Student: The target is a bacterial HTH merR-type domain-containing protein.

Its sequence: MHVQNYTPGEILEKVGKGLNRDKLAYFVREGYLQPQKVQRGGQVYKYYLESDLWILDRAMMYMEKYQTRPRAAFERARQEFQQTELKLE

The starting antibody Fv, with heavy (HC) and light (LC) chains each numbered sequentially: VH: EVQLVESGGDLVKPGGSLKLSCAASGFDFSFYGMSWVRQTPDKRLEWVATISWWKDSTYYPDSVKGRFTISRDNAKNTLYLQMSSLKSEDSAMYYCARDSDNDDYALDYWGQGTLVTVSA VL: DIVMTQSPSSLTVTAGEKVTMSCTSSQSLYHDFHGQNALTWYQQKPGQPPKVLIYWASTRHSGVPDRFTGSGSGTDFTLTISSVQAEDLAVYYCQNPAMGKYTFGGGTKLELK

Modelled complex:
């Protein structure tokens, strides 16, 4: 469900947990997150979905708790997200 | 190509200090954990310090805790090991090593090492 | 602290022979999050730094020949070389790679006649 979109600044504020712009940019560059891109007035803006927020928050918790690197943390978070969606369907 | 080049190894007297450097290239340095591992003359490997990419947390074994400090300068792609209160048992080849990026919990690239000798 | 013990300390064999070396840990290396045993094997050839051979006890690193097999679980692990070749002359180390508690075994030296 894509009712609400978040700016990068909103993602940083809502997630916390030591997330900063450099780390967020890294996750996007490596493909762990794929924000929507919107071109407006010659500028490109990035927006994140509610599902992106949920997955990122979960992955950050795994990285902190288990000292894992991002790939394993995001894989686990996405699997949990998919399982949650299947139960609600 | 990943490259790690250690420098700063020297002959020092007991109680002395030394700062090692590791110049990194070929990867996004700031997004990898980095470690120092030493090899003593009897060929034993001993881990001496790790700095995580996540929150820059640092970890040390009891044998060096309080005497060694690992740090990094991400703008210069350089890892450091500040050693103080050096003892003869600190004599070793010091390697800089990178933590793997795929959670296999391995030190996947190592430098060629820099030699530290602590002798009266 | 976890103690890693390797045996034997050295082996002398003829090329083509099968060799087996042992690594034991004082505590289980099972990693709850990954559901696998966190044990890494390194190979160090003379005059070179160590190189990763096997991680997660049994997974070969990229480019490692099929003759290298890692096995075991919990506290008991084995590295097997099915047919030793001249280029396998090295010291082999096992390692507990847990963050903040990296410990290495004492090594097994492989020599060829």
């Amino acid at each position: 469900m894509h009712v609400q979109n978040y700016t990068p600044g909103e993602i940083l504020e809502k997630v916390g947990k030591g997330l900063n712009r450099d780390k967020l940019a890294y996750f996007v560059r490596e493909g762990y997150l794929q924000p929507q891109k919107v071109q407006r007035g010659g500028q490109v803006y990035k927006y994140y979905l509610e599902s992106d927020l949920w997955i990122l928050d979960r992955a950050m918790m795994y990285m902190e708790k288990y000292q894992t690197r991002p790939r394993a943390a995001f894989e686990r978070a996405r699997q949990e997200f998919q399982q949650t969606e299947l139960k609600l369907e | 190509e990943v490259q790690l080049v250690e420098s700063g190894g020297d002959l020092v007297k007991p109680g002395g200090s030394l700062k090692l450097s590791c110049a990194a290239s070929g990867f996004d340095f700031s997004f990898y954990g980095m470690s120092w591992v030493r090899q003593t003359p009897d060929k034993r490997l001993e881990w001496v310090a790790t700095i995580s990419w996540w929150k820059d947390s640092t970890y040390y074994p009891d044998s060096v805790k309080g005497r060694f400090t690992i740090s990094r300068d991400n703008a210069k792609n350089t890892l450091y090991l500040q050693m103080s209160s050096l003892k003869s048992e600190d004599s070793a080849m010091y390697y800089c090593a990178r933590d793997s990026d795929n959670d296999d919990y391995a030190l996947d690239y190592w430098g060629q090492g820099t030699l530290v000798t602590v002798s009266a | 602290d976890i103690v890693m013990t390797q045996s034997p300390s050295s082996l002398t064999v003829t090329a083509g022979e099968k060799v087996t070396m042992s690594c034991t840990s004082s505590q289980s290396l099972y990693h709850d999050f990954h559901g696998q045993n966190a044990l890494t094997w390194y190979q160090q050839k003379p005059g070179q730094p160590p190189k990763v051979l096997i991680y997660w006890a049994s997974t070969r690193h990229s480019g490692v020949p099929d003759r290298f097999t890692g096995s075991g679980s919990g506290t008991d692990f084995t590295l097997t070389i099915s047919s030793v070749q001249a280029e396998d002359l090295a010291v082999y180390y096992c390692q507990n790679p847990a963050m903040g508690k990296y410990t290495f075994g004492g090594g097994t030296k492989l020599e060829l006649k």

Tutor: All structures here are computed, so every effect on binding is a prediction rather than a measurement.

Student: In the computational model, does HC D103E tighten or loosen the complex with the target?

Tutor: It loosens the modelled complex. HC D103, in CDR-H3, lies against target R69 and A72 and hydrogen-bonds to their backbone. The glutamate variant has no reliable pose. Since the charge is the same, the extra methylene probably carries the carboxylate past its backbone partners. The starting design remains the incumbent.

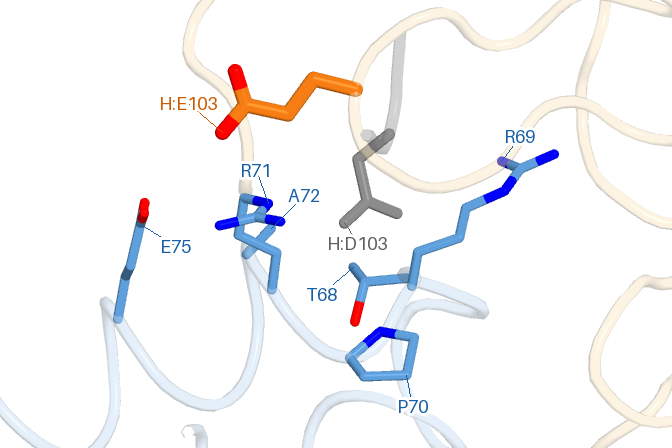
HC D103E beside target R69, P70 and A72, with the old side chain gray, the new one orange and target residues blue. The close-ups each come from a single predicted structure, whose polar contacts are dashed; the text follows the consensus of the predictions, so the two can differ.

Student: Would LC P97W be a step backward for this binder?

Tutor: No, a predicted step forward. The CDR-L3 proline makes no lasting contact, whereas tryptophan rests against target Q67. LC M99 gives up its own contact with Q67, and HC S100 loses a backbone hydrogen bond to target R69. The broad indole may cover the glutamine well enough to outweigh both losses. This variant becomes the incumbent.

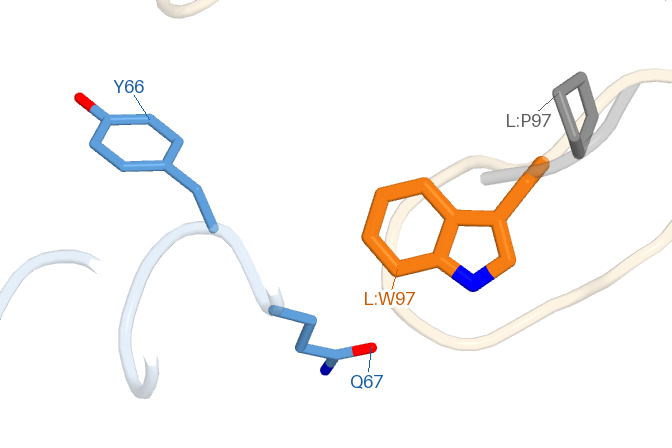
LC P97W near target Y66 and Q67, with the old binder laid onto the new pose.

Student: Which better describes the HC F31S variant: a stronger binder than the incumbent, or a weaker one?

Tutor: A weaker one, by prediction. In CDR-H1, HC F31 sits against target D22, K23 and Y26, and its backbone hydrogen-bonds to target R69. With serine, no convincing pose emerges. Serine could still offer that backbone bond, so the missing ring is the likelier cause.

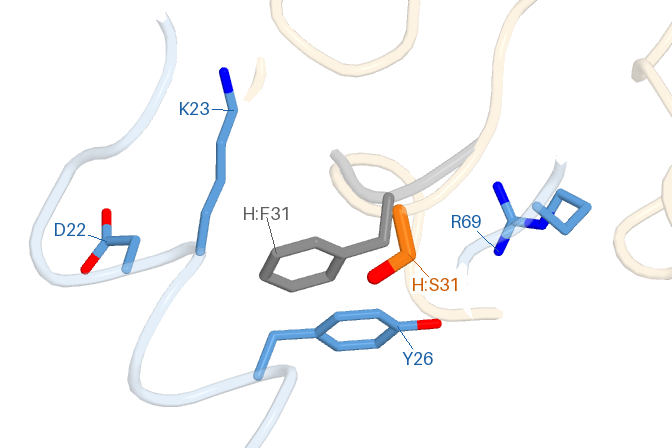
HC F31S, laid onto the earlier design's pose, with target D22, K23, Y26 and R69.

Student: Does HC Y59P tighten or loosen the modelled complex?

Tutor: It loosens it greatly in the model. HC Y59, in CDR-H2, both leans on target Q67 and hydrogen-bonds to it, while the proline variant cannot be placed with confidence. Proline has neither the aromatic ring nor the hydroxyl, and it may also distort the local backbone.

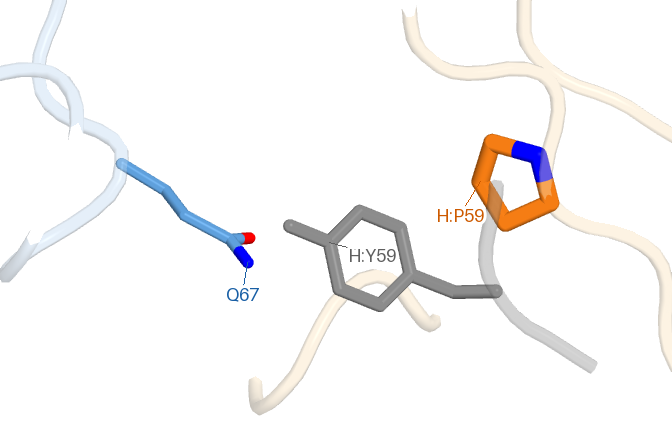
HC Y59P next to target Q67.

Student: Would HC Y105D be a step backward?

Tutor: Yes, predicted binding worsens sharply. This CDR-H3 tyrosine hydrogen-bonds to the backbone of target Y66, and with aspartate the pose becomes uncertain. A much shorter side chain that normally cannot donate a hydrogen bond is probably unable to reproduce that link.

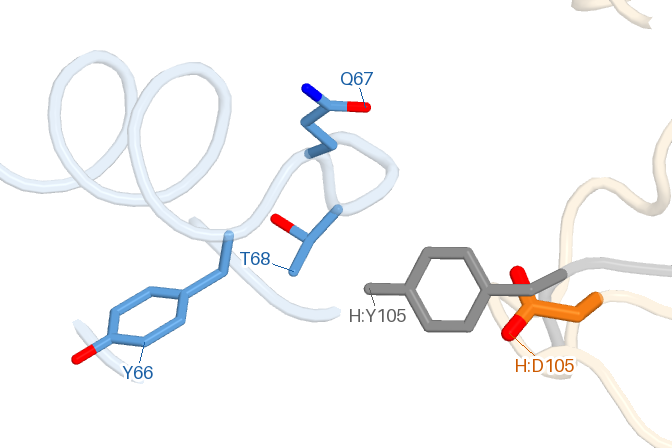
HC Y105D with target Y66, Q67 and T68.

Student: Is the HC G33W variant a stronger binder than the incumbent, or a weaker one?

Tutor: Neither; it is predicted to bind about equally. The CDR-H1 glycine only grazes target R69, while tryptophan presses against both Q67 and R69. The salt bridge to R69 passes from HC D101 to HC D99, HC Y105 meets R69, and HC D103 bonds to the backbone of target A72. However, HC F31 loses its contact with target D22 and its backbone bond to R69. Gains and losses appear to cancel, and glycine stays.

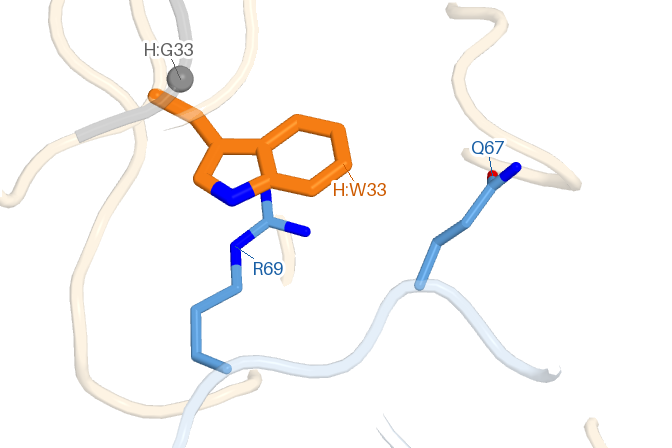
HC G33W beside target Q67 and R69.

Student: In the model, does HC F31Y tighten the complex or loosen it?

Tutor: It loosens the computed complex. Tyrosine keeps the contact with target Y26 and reaches R29, but leaves D22 and K23 and drops the backbone bond to R69. Elsewhere, HC D99 replaces HC D101 as the salt-bridge partner of R69, HC S100 and HC D103 gain hydrogen bonds, and HC D103 leaves target T68. The added hydroxyl seems to shift the ring out of a seat that suits phenylalanine.

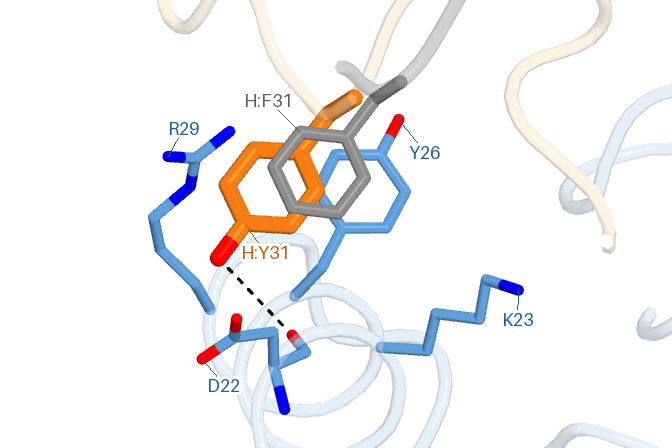
HC F31Y among target D22, K23, Y26 and R29.

Student: Would LC G100D set the binder back?

Tutor: Yes, computed binding worsens. This CDR-L3 glycine lightly touches target Q67, and aspartate finds no stable partner. LC W97 comes off Q67 and HC D101 loses its salt bridge to target R69, although HC D103 and HC Y105 gain bonds to the target backbone. A charged side chain here may unsettle the loop that positions the tryptophan.

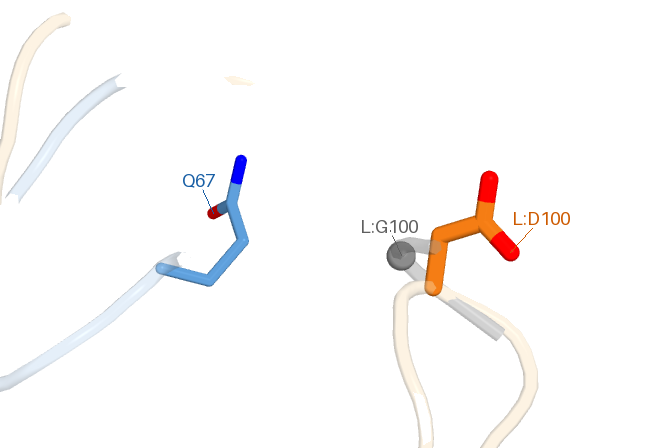
LC G100D near target Q67.

Student: With HC Y32K and HC D101Q together, is the binder stronger or weaker than the incumbent?

Tutor: Neither; expected binding is about the same. HC Y32 in CDR-H1 rests on target R69, and HC D101 in CDR-H3 forms a salt bridge with it. Afterward, the lysine only brushes target Y26 and the glutamine only brushes R69. HC F31 loses its bond to R69, but HC S100 and HC Y105 pick up contacts with that arginine, which may compensate. The trial cannot separate the two mutations, and neither is kept.

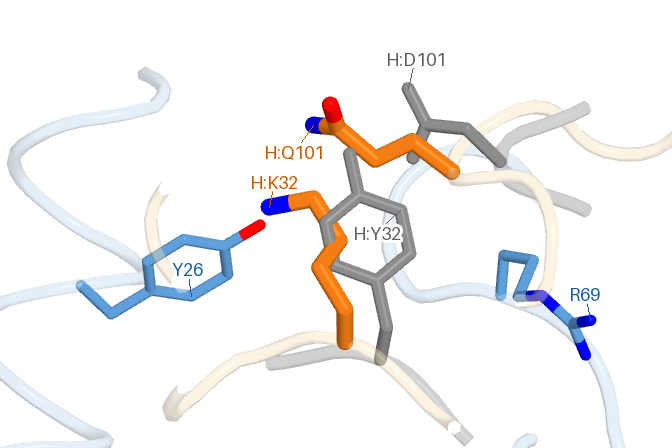
HC Y32K and HC D101Q with target Y26 and R69.

Student: Does HC F31R make the modelled complex tighter or looser?

Tutor: Looser, in the prediction. Phenylalanine's contacts with target D22, K23 and Y26 give way to an uncertain pose, even though target D22 and E30 might look inviting for a positive charge. Taken with serine and tyrosine, this suggests that the site prefers a plain, nonpolar ring.

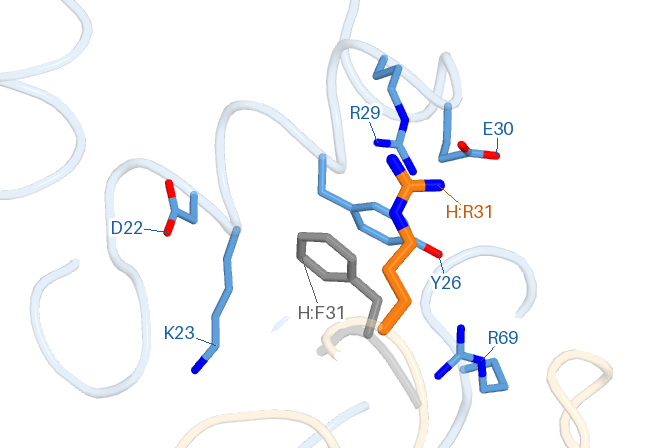
HC F31R, laid onto the earlier design's pose, with target D22, K23, Y26 and E30.

Student: Would LC F33Y be a step backward?

Tutor: Yes, a large one for predicted binding. LC F33, in CDR-L1, nestles among target Y62, Y66, T68, A72 and R76, and its backbone hydrogen-bonds to R76. The tyrosine variant has no dependable pose. Such an enclosed site probably lacks either room or a polar partner for the hydroxyl.

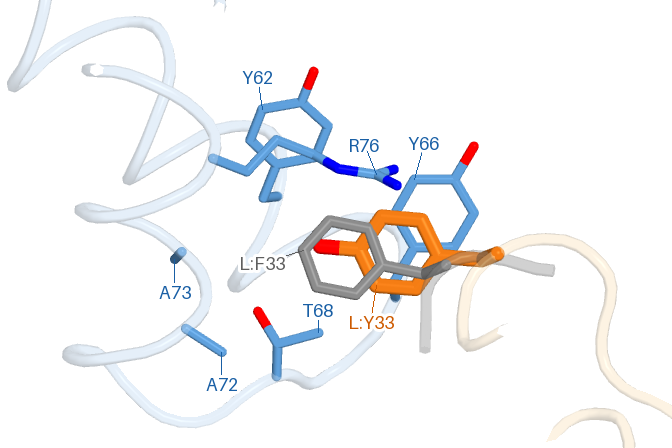
LC F33Y among target Y62, Y66, T68, A72 and R76.

Student: Which describes HC W54L better: stronger than the incumbent, or weaker?

Tutor: A much stronger binder, as modelled. The CDR-H2 tryptophan spreads across target G18, K23, F27, M60, M63 and E64. Leucine keeps to K23, M60 and M63 and adds a backbone hydrogen bond to K23. A smaller aliphatic group may fit the flexible methionines better and let the loop settle, so touching more residues need not mean a better fit. HC L54 joins LC W97 in the incumbent.

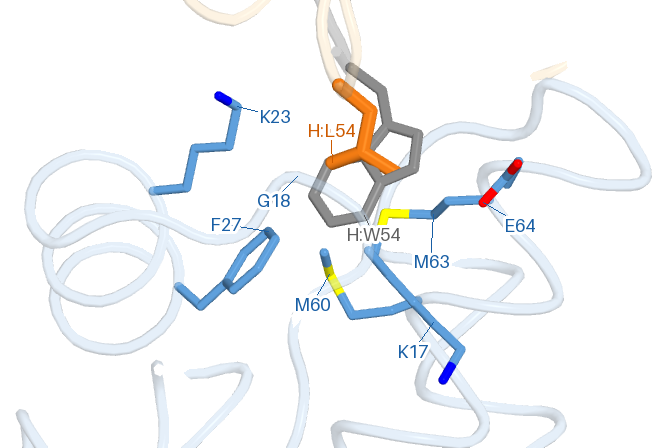
HC W54L with target K23, F27, M60, M63 and E64.

Student: Does HC W53F tighten or loosen the computed complex?

Tutor: It is predicted to loosen it severely. HC W53, also in CDR-H2, fits against target K23, F27, M63 and P70, whereas phenylalanine yields no trustworthy pose. This largely hydrophobic patch seems to need the full indole, even though the neighboring position benefits from a smaller side chain.

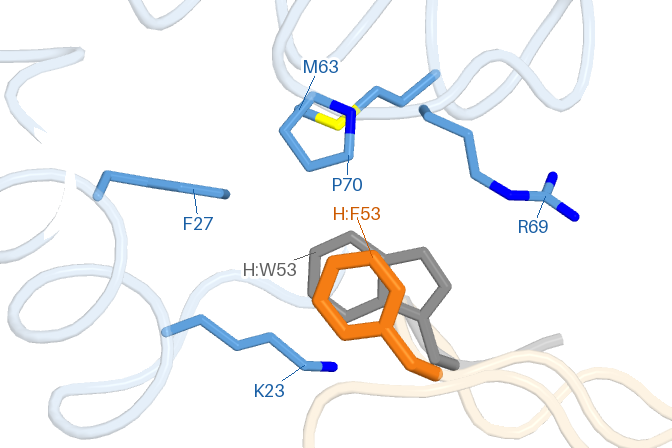
HC W53F with target K23, F27, M63 and P70.

Student: Would HC D103Q combined with LC H31V be a step backward?

Tutor: Yes, modelled binding is far worse. HC D103 lies against target T68 and R69 and bonds to the R69 backbone, while LC H31 in CDR-L1 just reaches target Y66. The double mutant cannot be placed reliably. The earlier glutamate result casts suspicion on lengthening the aspartate, but the valine may contribute too.

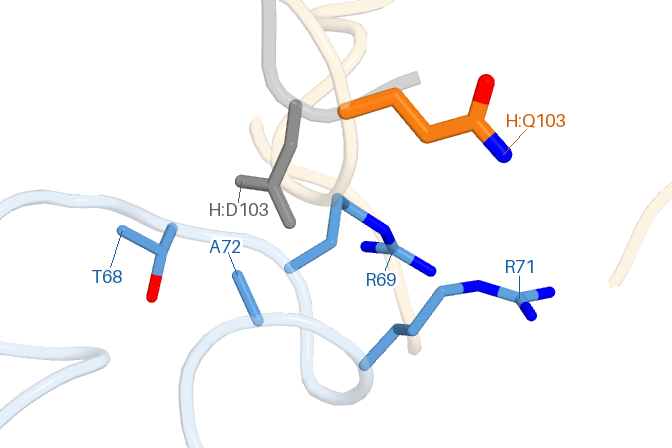
HC D103Q, laid onto the earlier design's pose, with target T68, R69 and A72.

Student: Is HC Y105R stronger or weaker than the incumbent?

Tutor: Weaker, according to the prediction. Tyrosine's hydrogen bond to the backbone of target Y66 disappears, and arginine merely skims target Q67. Arginine has both length and hydrogen-bond donors, so this result and the aspartate one suggest that the rigid ring matters for placing the bonding group.

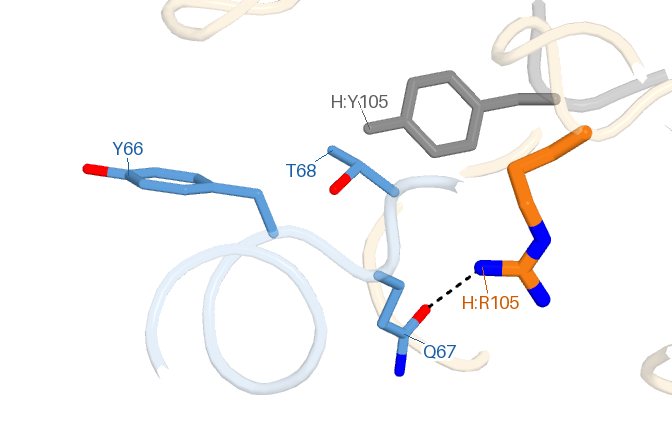
HC Y105R beside target Y66, Q67 and T68.

Student: In the model, does HC Y32D tighten or loosen the complex?

Tutor: It loosens the modelled complex a great deal. Tyrosine rests on target R69, but aspartate holds no steady contact despite its complementary charge. HC F31 loses its backbone bond to R69, and HC L54 loses its bond to target K23 and its contact with M60, while HC D99 and HC S100 gain links to R69. Lysine is tolerated here alongside HC D101Q, so losing the ring may not be the whole cause; aspartate perhaps disturbs the neighboring loops.

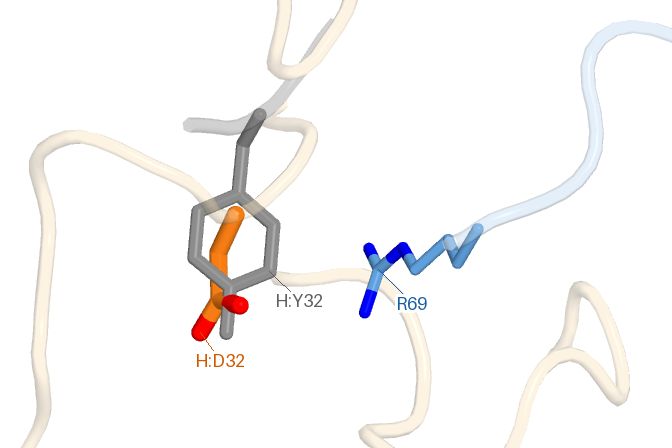
HC Y32D near target R69.

Student: Would HC L54I together with HC D99Q be a step backward?

Tutor: No, a step forward in predicted binding, and both are kept. Isoleucine retains leucine's contacts with target K23, M60 and M63, while the backbone bond to K23 moves to HC W53. In CDR-H3, HC D99 has no regular partner, but glutamine bonds to the backbone of target Q67 and lies against R69. HC S57 gains a hydrogen bond to target E64, and HC D104 meets target T68. Meanwhile HC D103 loses T68 and its bond to the R69 backbone, and HC K55 leaves target G18. Glutamine's reach and ability to donate a hydrogen bond plausibly help, but neither mutation can be credited alone.

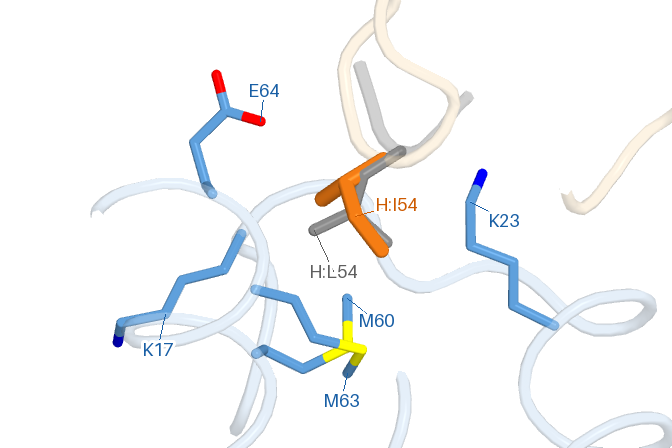
HC L54I with target K23, M60, M63 and E64.

Student: Which design is best overall?

Tutor: The one carrying LC P97W, HC W54I and HC D99Q. It is predicted to bind far better than the start, with a confidently modelled interface.

Its sequence: VH: EVQLVESGGDLVKPGGSLKLSCAASGFDFSFYGMSWVRQTPDKRLEWVATISWIKDSTYYPDSVKGRFTISRDNAKNTLYLQMSSLKSEDSAMYYCARQSDNDDYALDYWGQGTLVTVSA VL: DIVMTQSPSSLTVTAGEKVTMSCTSSQSLYHDFHGQNALTWYQQKPGQPPKVLIYWASTRHSGVPDRFTGSGSGTDFTLTISSVQAEDLAVYYCQNWAMGKYTFGGGTKLELK

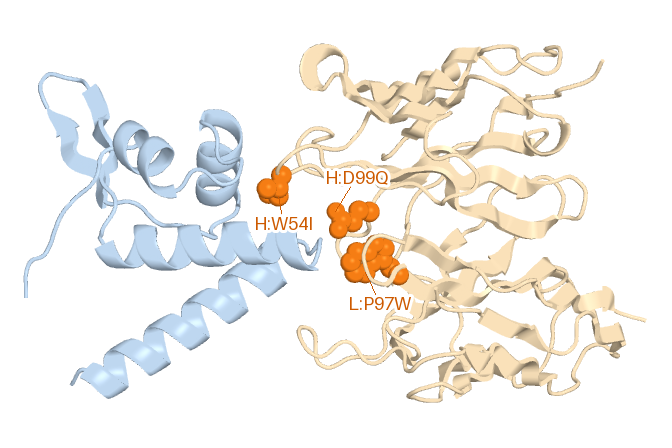
The whole final complex, with the target pale blue, the binder pale orange and side chains that differ from the start as orange spheres.

Student: What does this target want from a binder?

Tutor: The predictions favor closely fitted hydrophobic side chains. That means phenylalanine at HC 31 against target D22, K23 and Y26, and another at LC 33 among target Y62, Y66 and R76. It also means tryptophan at HC 53 against target F27 and P70, beside a smaller leucine or isoleucine at HC 54 on target M60 and M63.

Along the target's Y66 to R69 stretch, they favor aromatic cover and well-placed hydrogen bonds: tyrosines at HC 32, 59 and 105, tryptophan at LC 97, and glutamine at HC 99, at least when paired with HC I54. CDR-H3 aspartates complete this region, with HC D101 and HC D104 engaging target R69 in the best design.

The predictions argue against adding hydroxyls to those phenylalanines, shrinking HC W53, lengthening HC D103 or putting proline at HC 59. They also disfavor aspartate at HC 32, HC 105 or LC 100, and arginine at HC 31 or HC 105. On this surface, a nearby opposite charge appears to be a poor substitute for a side chain that fits.